Researcher: The target is tRNA-(guanine-N1)-methyltransferase from Desulfitibacter, possibly a single domain of it.

Target sequence: MKVTDEKSLVEKVPFRAKIDGEPIIIIKVEDELFALHNQCPHLGCALHKGELEGYFLKCPCHDWIFDIRTGEFIDATEIKLPLYQTKIEEGTVYIFKEGRVD

Starting binder: PPPEVPKLEIKIYKKMIKRAAELREELRNDPDAEDYREILLLFNFKKKAIARQFRRYIKALGPGNPIIIELREMLARVGIVP

Here is the predicted structure of the unmutated complex.
């Protein structure tokens, strides 16, 4: 699924998008792209409103911290955010659900 | 009166405290680690989260609540000042 131009992504600024009606965020860190579900698994708070430090995204409601590289809640790694595959082709950013290739 | 904070939330908060103590020990034991900067960043980020959440619990439960007393002791043991 085409989401945006790569030039629209700002370092460490969550970019909001949707896949099949599901809210997602795309985060650029050091020229890498990470796409994650935009809902904290705790109580559903929007993660794009949270603070980002390095690869760590903090939910603004109860301060759960997730590693955006794995989706894992750092204090209980069995709790994970859904991740989405990203692809850049000719300056265009695409996002896919797991197992999908375009 | 019963606490207004779910038991699961307190259980996870205690894990947050223990994990922060582990990160501090990693920093002490290996100051030359290649990922030292990332661990330090994470440790400081977790300290801020822990402190903010503790203030929220005090407001919800009151400073004399047995849960707050226990959490304060845990924080002191690991050297985190809320």

Modeller: Every structure and binding outcome here is computed, and none is confirmed by measurement.

Researcher: The first round is P2L, in a binder loop where the proline has no lasting contact with the target. Would it disrupt binding?

Modeller: No, predicted binding improves, making this the running best. The leucine has no lasting contact either. Binder Q53 trades a hydrogen bond to the target's H62 backbone for one to D63, but the gain has no clear explanation.

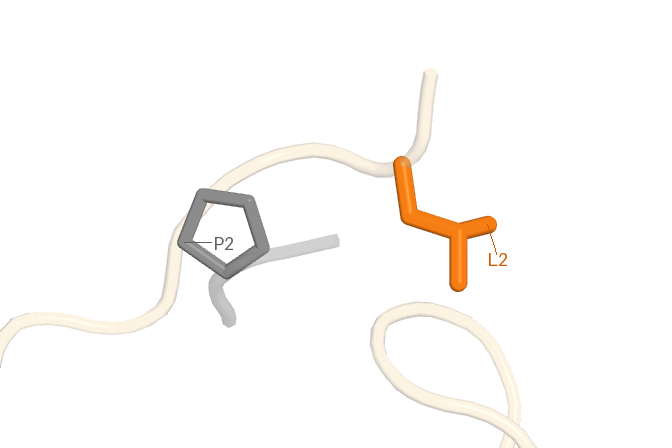
P2L, with the old binder overlaid on the new pose and no target residue near enough to draw; close-ups show old side chains gray, new ones orange and target residues blue. The close-ups each come from a single predicted structure, whose polar contacts are dashed; some don't hold up in repeat predictions, and the text doesn't count them.

Researcher: In the binder's second helix, F45 rests against target E51, E53, F56, K58 and I65, A49 meets D63, and R56 grazes H62. Suppose F45W, A49Y and R56T were present. Would the binder be poorer?

Modeller: Yes, far poorer in the prediction. Y49 reaches target H62 and D63, but T56 touches nothing consistently, and both W45 and binder L41 lose target F56. The bigger rings may prevent close seating.

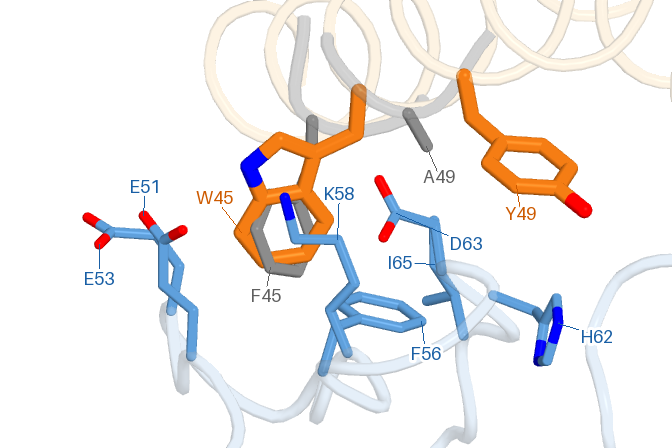
F45W and A49Y with target E51, E53, F56, K58, H62, D63 and I65.

Researcher: Binder K15, in the first helix, brushes target D75 and E78. Does K15L loosen the hold?

Modeller: No, the predicted hold is about the same, and K15 stays. Leucine only skims target D75 and A76, suggesting a peripheral position.

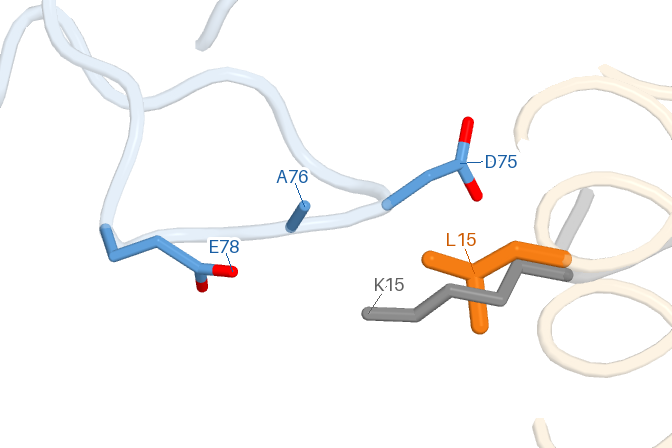
K15L with target D75, A76 and E78.

Researcher: Binder E38 lies against target F56 and forms a salt bridge with R69, K48 grazes E51 and K58, and A49 meets D63. True or false: E38N, K48I and A49S together favor binding.

Modeller: False; they are predicted to disfavor it strongly, and no reliable complex emerges. Removing charges that complement the target could contribute, but the changes cannot be separated.

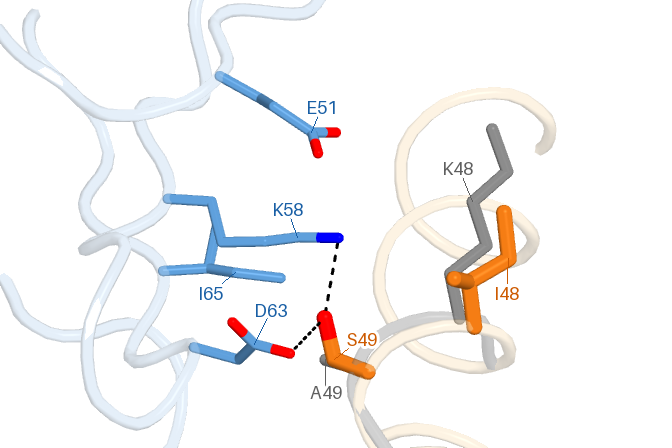
A49S and K48I with target E51, K58, D63 and I65.

Researcher: Binder E9 just reaches target H62, K15 brushes D75 and E78, and F45 covers the patch around F56 and I65. Would the E9M, K15M, F45Q variant bind less well?

Modeller: Yes, much less well by prediction, with no dependable placement. I suspect glutamine is a poor substitute for a ring covering nonpolar surface, though it isn't tested alone.

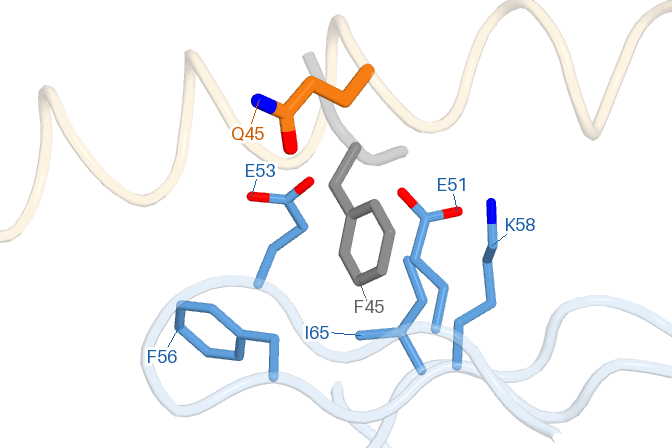
F45Q overlaid on the earlier pose, with target E51, E53, F56, K58 and I65.

Researcher: Binder R19 skims target I74 and D75, L41 leans on E53 and F56, and A49 meets D63. With R19E, L41H and A49L, do we lose affinity?

Modeller: Yes, predicted affinity falls steeply and the pose becomes uncertain. Charge repulsion near target D75, a more polar neighbor for F56 and crowding near D63 are all plausible causes.

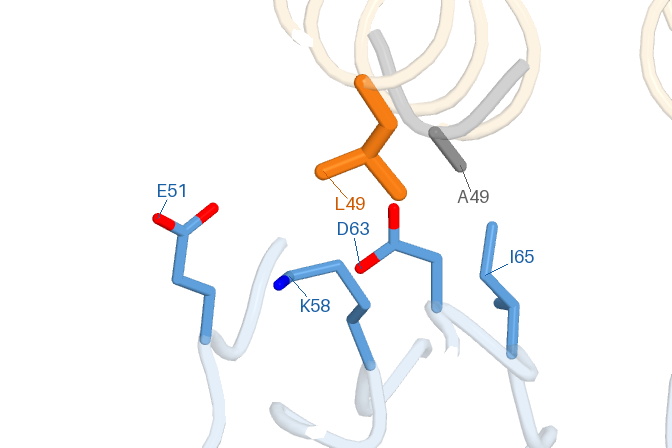
A49L with target E51, K58, D63 and I65.

Researcher: Binder M16 rests against target D75, R19 lightly touches I74 and D75, and A49 adjoins D63. Would M16L, R19F and A49V disrupt binding?

Modeller: Yes, severely in the model, which finds no convincing arrangement. Phenylalanine removes a positive charge near an acid, and branched valine may fit badly where alanine sits.

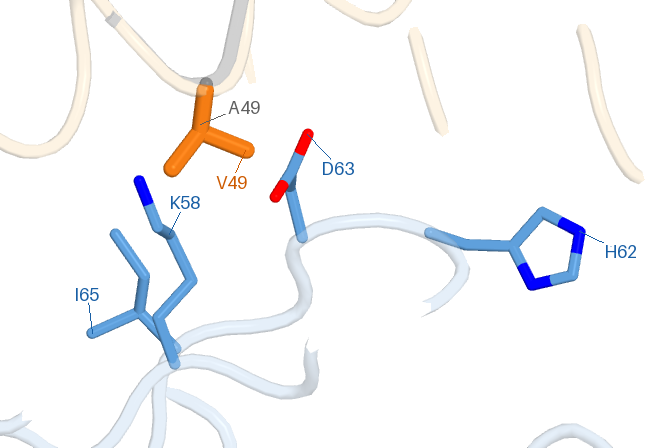
A49V overlaid on the earlier pose, with target K58, H62, D63 and I65.

Researcher: Binder P1, at the tip, and E26, in the first helix, make no regular target contact, while K48 grazes target E51 and K58. Suppose we have P1S, E26K and K48R. Is the binder poorer?

Modeller: No, it is predicted to be better, and all three enter the running best. R48 forms salt bridges with target E51 and E53, while S1 and K26 stay out of contact. Arginine's broad charged end plausibly spans the acids better than lysine, although its contribution isn't isolated.

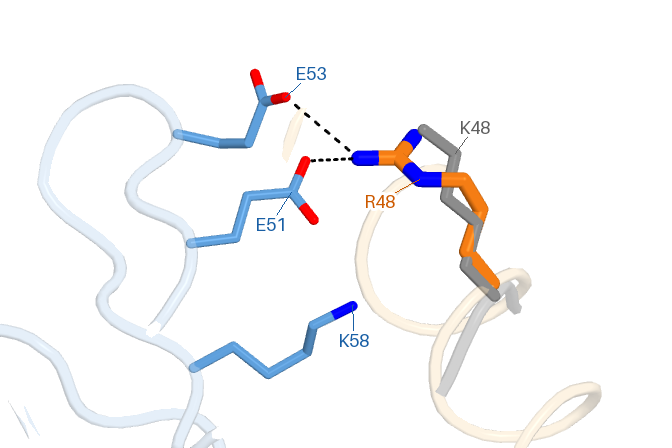
K48R with target E51, E53 and K58.

Researcher: Binder A49 sits against target D63. Does A49Y alone weaken the hold?

Modeller: Yes, the computed hold is far weaker, with no trustworthy pose. This change suffices by itself, suggesting that the helix comes too close to the target here to fit a large ring comfortably.

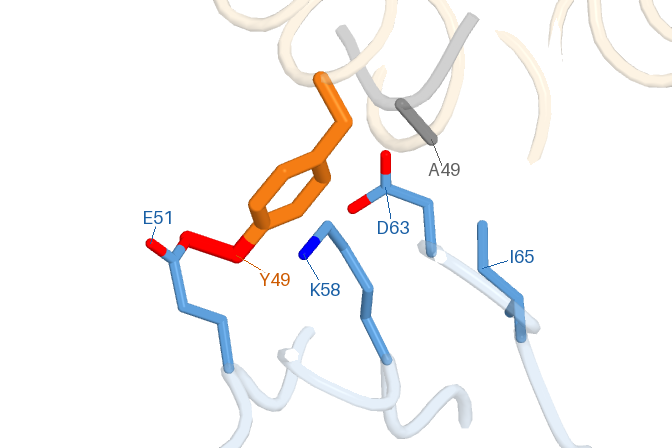
A49Y with target E51, K58, D63 and I65.

Researcher: Binder K15 skims target D75 and A76, and L41 contacts E53 and F56. R52 hydrogen-bonds to the target's P60 and C61 backbone and forms a salt bridge with D63. True or false: K15L, L41F and R52M favor binding.

Modeller: False; modelled binding is far worse. F41 loses target F56, and M52 merely brushes D63, without arginine's polar bonds. K15L alone was neutral earlier, so those two are the likelier causes.

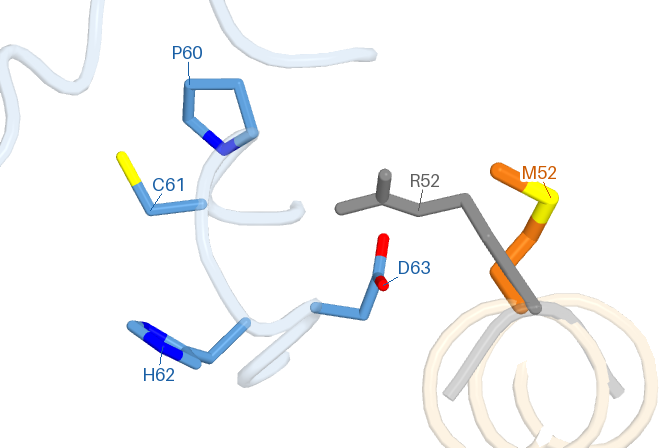
R52M with target P60, C61, H62 and D63.

Researcher: Binder F45 covers the target's F56 patch, R48 pairs with E51 and E53, and R52 bonds to D63 and nearby backbone. Would the F45Y, R48Y, R52K variant bind less well?

Modeller: Yes, far less well in the calculation, which cannot place it reliably. Tyrosine cannot replace R48's salt bridges, and lysine offers fewer hydrogen bonds than arginine, but the blame cannot be divided.

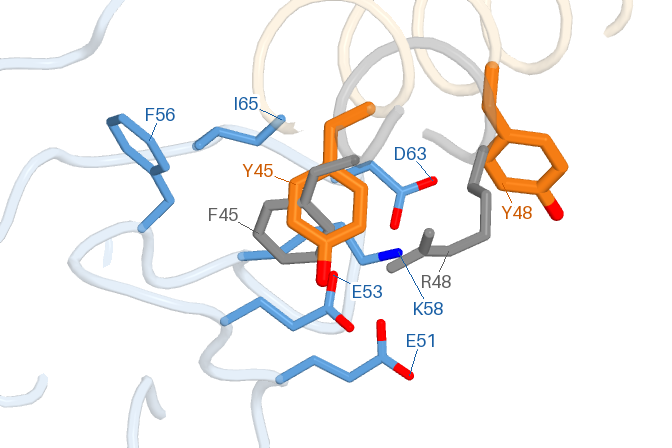
F45Y and R48Y with target E51, E53, F56, K58, D63 and I65.

Researcher: Binder E38 contacts target F56 and R69, F45 lies across the F56 patch, and R48 bridges E51 and E53. If we make E38D, F45W and R48K, do we lose affinity?

Modeller: Yes, a large loss is predicted. W45 keeps the patch and adds target L52, but D38 and K48 hold no lasting contacts, and binder L41 leaves target F56. Keeping the charges seems insufficient, perhaps because reach matters or tryptophan displaces the helix.

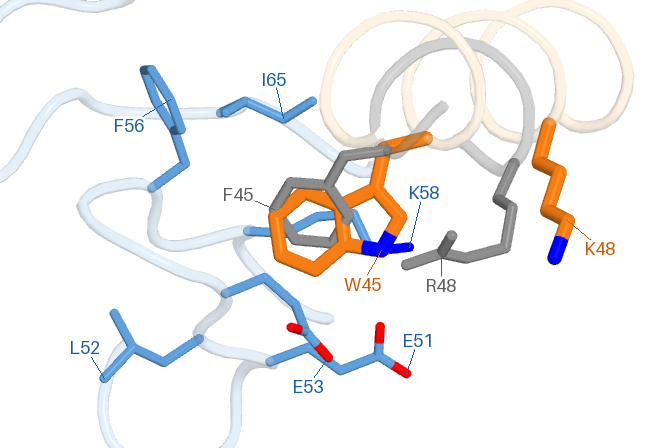
F45W and R48K with target E51, L52, E53, F56, K58 and I65.

Researcher: Binder M16 meets target D75, F45 covers the F56 patch, and K46 lies along I74 while pairing with D75. Would M16W, F45D and K46S disrupt binding?

Modeller: Yes, predicted binding suffers badly, and no credible complex forms. Aspartate puts negative charge near target E51 and E53, and serine cannot supply lysine's salt bridge; either could matter.

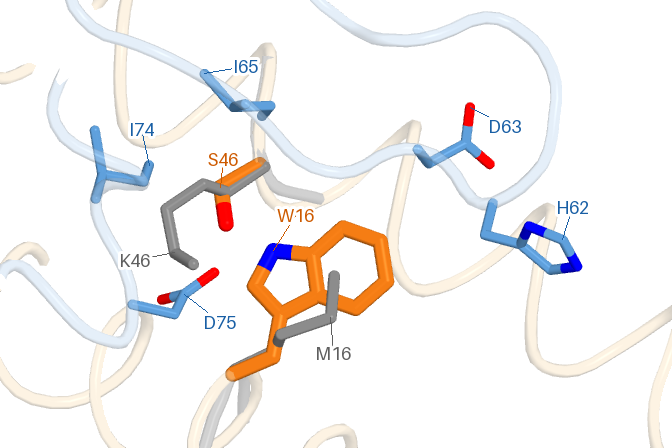
M16W and K46S overlaid on the earlier pose, with target H62, D63, I65, I74 and D75.

Researcher: Binder F45 touches target E51, E53, F56, K58 and I65. Suppose only F45Y were present. Would that be a poorer binder?

Modeller: Yes, a much poorer one is predicted. Tyrosine keeps those neighbors and adds a hydrogen bond to the target's E51 backbone. However, binder R48 loses its bridge to target E51, and R52 and Q53 lose hydrogen bonds to target C61 and D63. Accommodating the hydroxyl may disturb more than it adds.

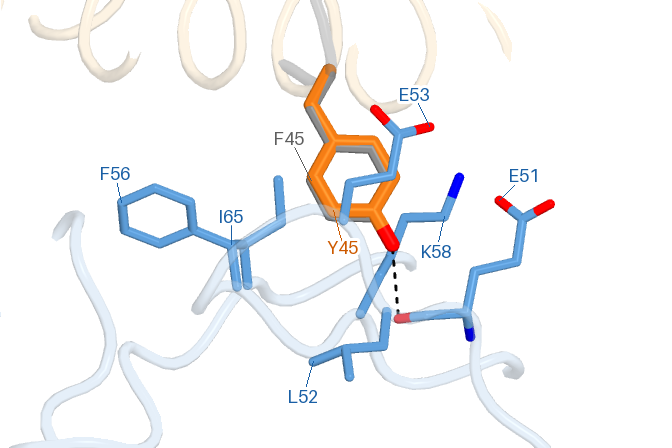
F45Y with target E51, L52, E53, F56, K58 and I65.

Researcher: Binder Q53 touches target H62 and hydrogen-bonds to D63. A21 and Y57, in the first and second helices, have no lasting target contacts. Do A21G, Q53V and Y57F reduce the hold?

Modeller: No, the predicted hold is firmer, and all three join the running best. V53 rests against target D63, while G21 and F57 remain out of contact. Binder E9 now meets target H42, and R56 settles against H62. A subtle reseating may help, but no single change can take the credit.

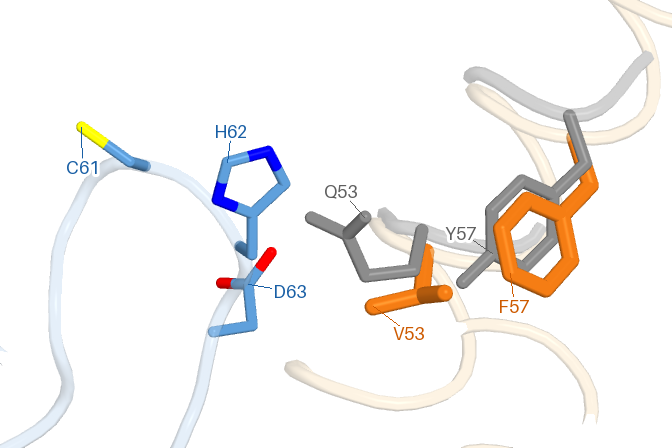
Q53V and Y57F with target C61, H62 and D63.

Researcher: Binder I12 nestles against target W64 and F73, E38 contacts F56 and R69, and V53 meets D63. True or false: I12T, E38L and V53T favor binding.

Modeller: False; the prediction is much worse. T12 keeps its neighbors, T53 hydrogen-bonds to target D63, and L38 touches Y55 and F56 but cannot pair with R69. The missing salt bridge and a more polar residue against the aromatics are reasonable suspects.

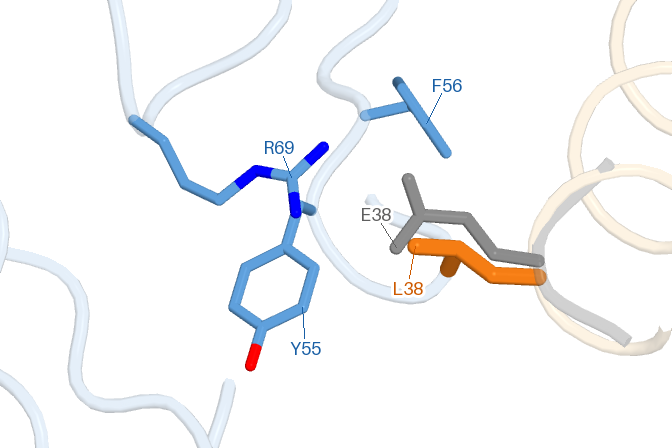
E38L with target Y55, F56 and R69.

Researcher: Binder E38 pairs with target R69, K46 contacts I74 and pairs with D75, and A49 grazes K58, D63 and I65. Would the E38M, K46F, A49E variant bind less well?

Modeller: Yes, far less well as modelled, with no settled placement. It removes both partners for those salt bridges and puts an acid near target D63, any of which could contribute.

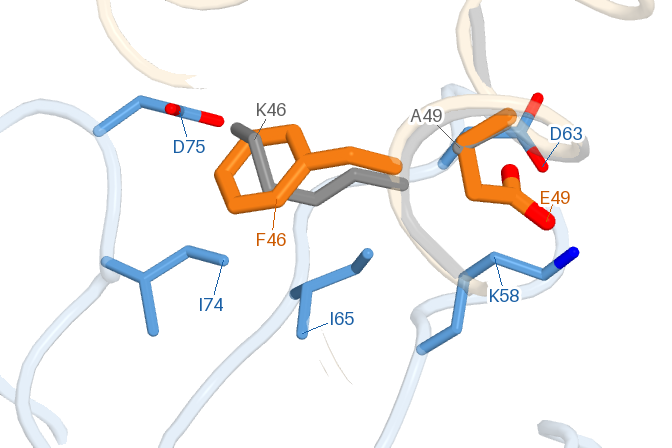
K46F and A49E overlaid on the earlier pose, with target K58, D63, I65, I74 and D75.

Researcher: Binder R52 forms a salt bridge with target D63 but sits near the similarly charged K58. With R52Y, do we lose affinity?

Modeller: Yes, predicted affinity falls. Tyrosine still touches target D63, but without a polar bond. That loss apparently outweighs any relief from repulsion.

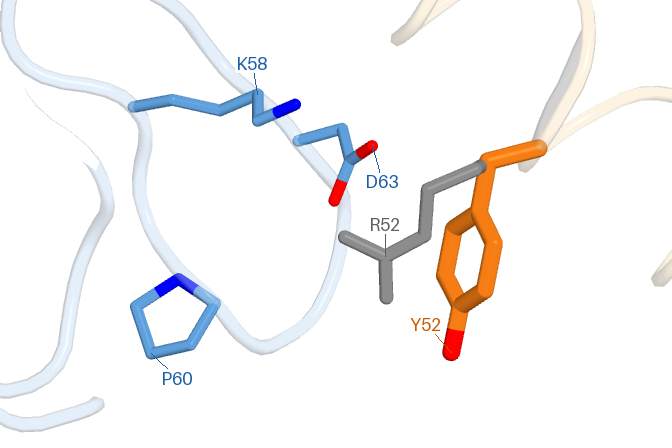
R52Y with target K58, P60 and D63.

Researcher: Binder E9 rests against target H42, K18 in the first helix has no regular contact, and R52 pairs with D63. Would E9D, K18T and R52H disrupt binding?

Modeller: No, predicted binding looks about the same, so the running best stands. D9 hydrogen-bonds to target H42 and H52 to D63, while T18 stays clear. Binder R19 also gains a salt bridge with target D75. A hydrogen bond may suffice at position 52, though the other contacts could be compensating.

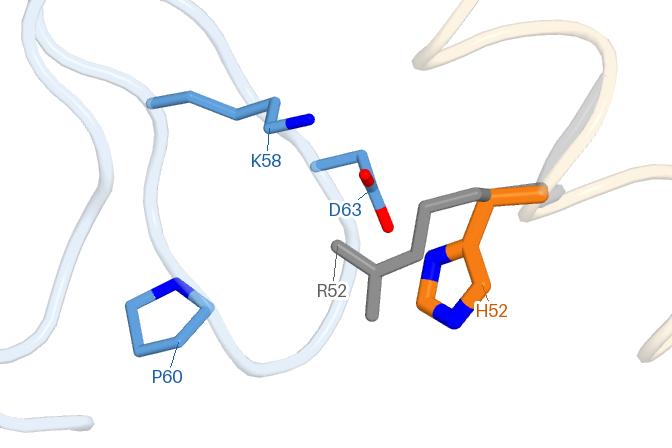
R52H with target K58, P60 and D63.

Researcher: Which design is best overall?

Modeller: The one carrying P1S, P2L, A21G, E26K, K48R, Q53V and Y57F. It is predicted to bind far better than the start, with a confidently modelled interface.

Final binder: SLPEVPKLEIKIYKKMIKRAGELREKLRNDPDAEDYREILLLFNFKKRAIARVFRRFIKALGPGNPIIIELREMLARVGIVP

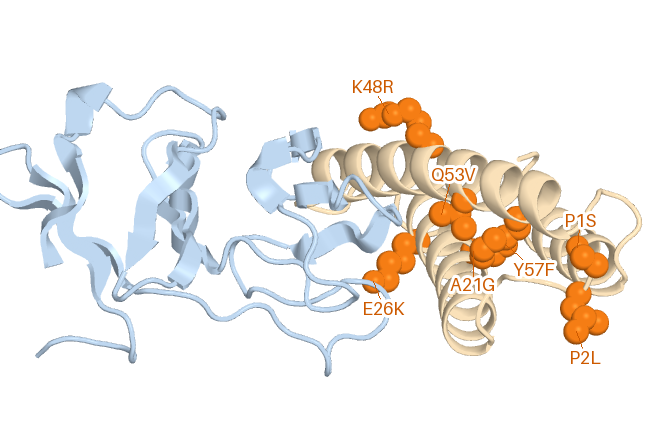
The final complex, with the target pale blue, the binder pale orange and side chains that differ from the start as orange spheres.

Researcher: What does this target want from a binder?

Modeller: The predictions favor a second helix with phenylalanine at 45 covering the target's F56 and I65 patch, leucines at 41 and 42 against F56, and a small alanine at 49. Around that core, they favor complementary charges: binder E38 for target R69, K46 for D75, and R48 for E51 and E53. Position 52 seems to need a polar bond to target D63, from arginine or possibly histidine, whereas valine serves at 53. Binder R56 also engages target H62 and D63. From the first helix, nonpolar I12 meets target W64 and F73, while M16 and R19 lie against D75.

The predictions argue against replacing F45, enlarging A49, or removing or shortening the charged partners. The firmest evidence is against tyrosine at 45, 49 or 52, each tested alone; the other warnings rest on combined changes.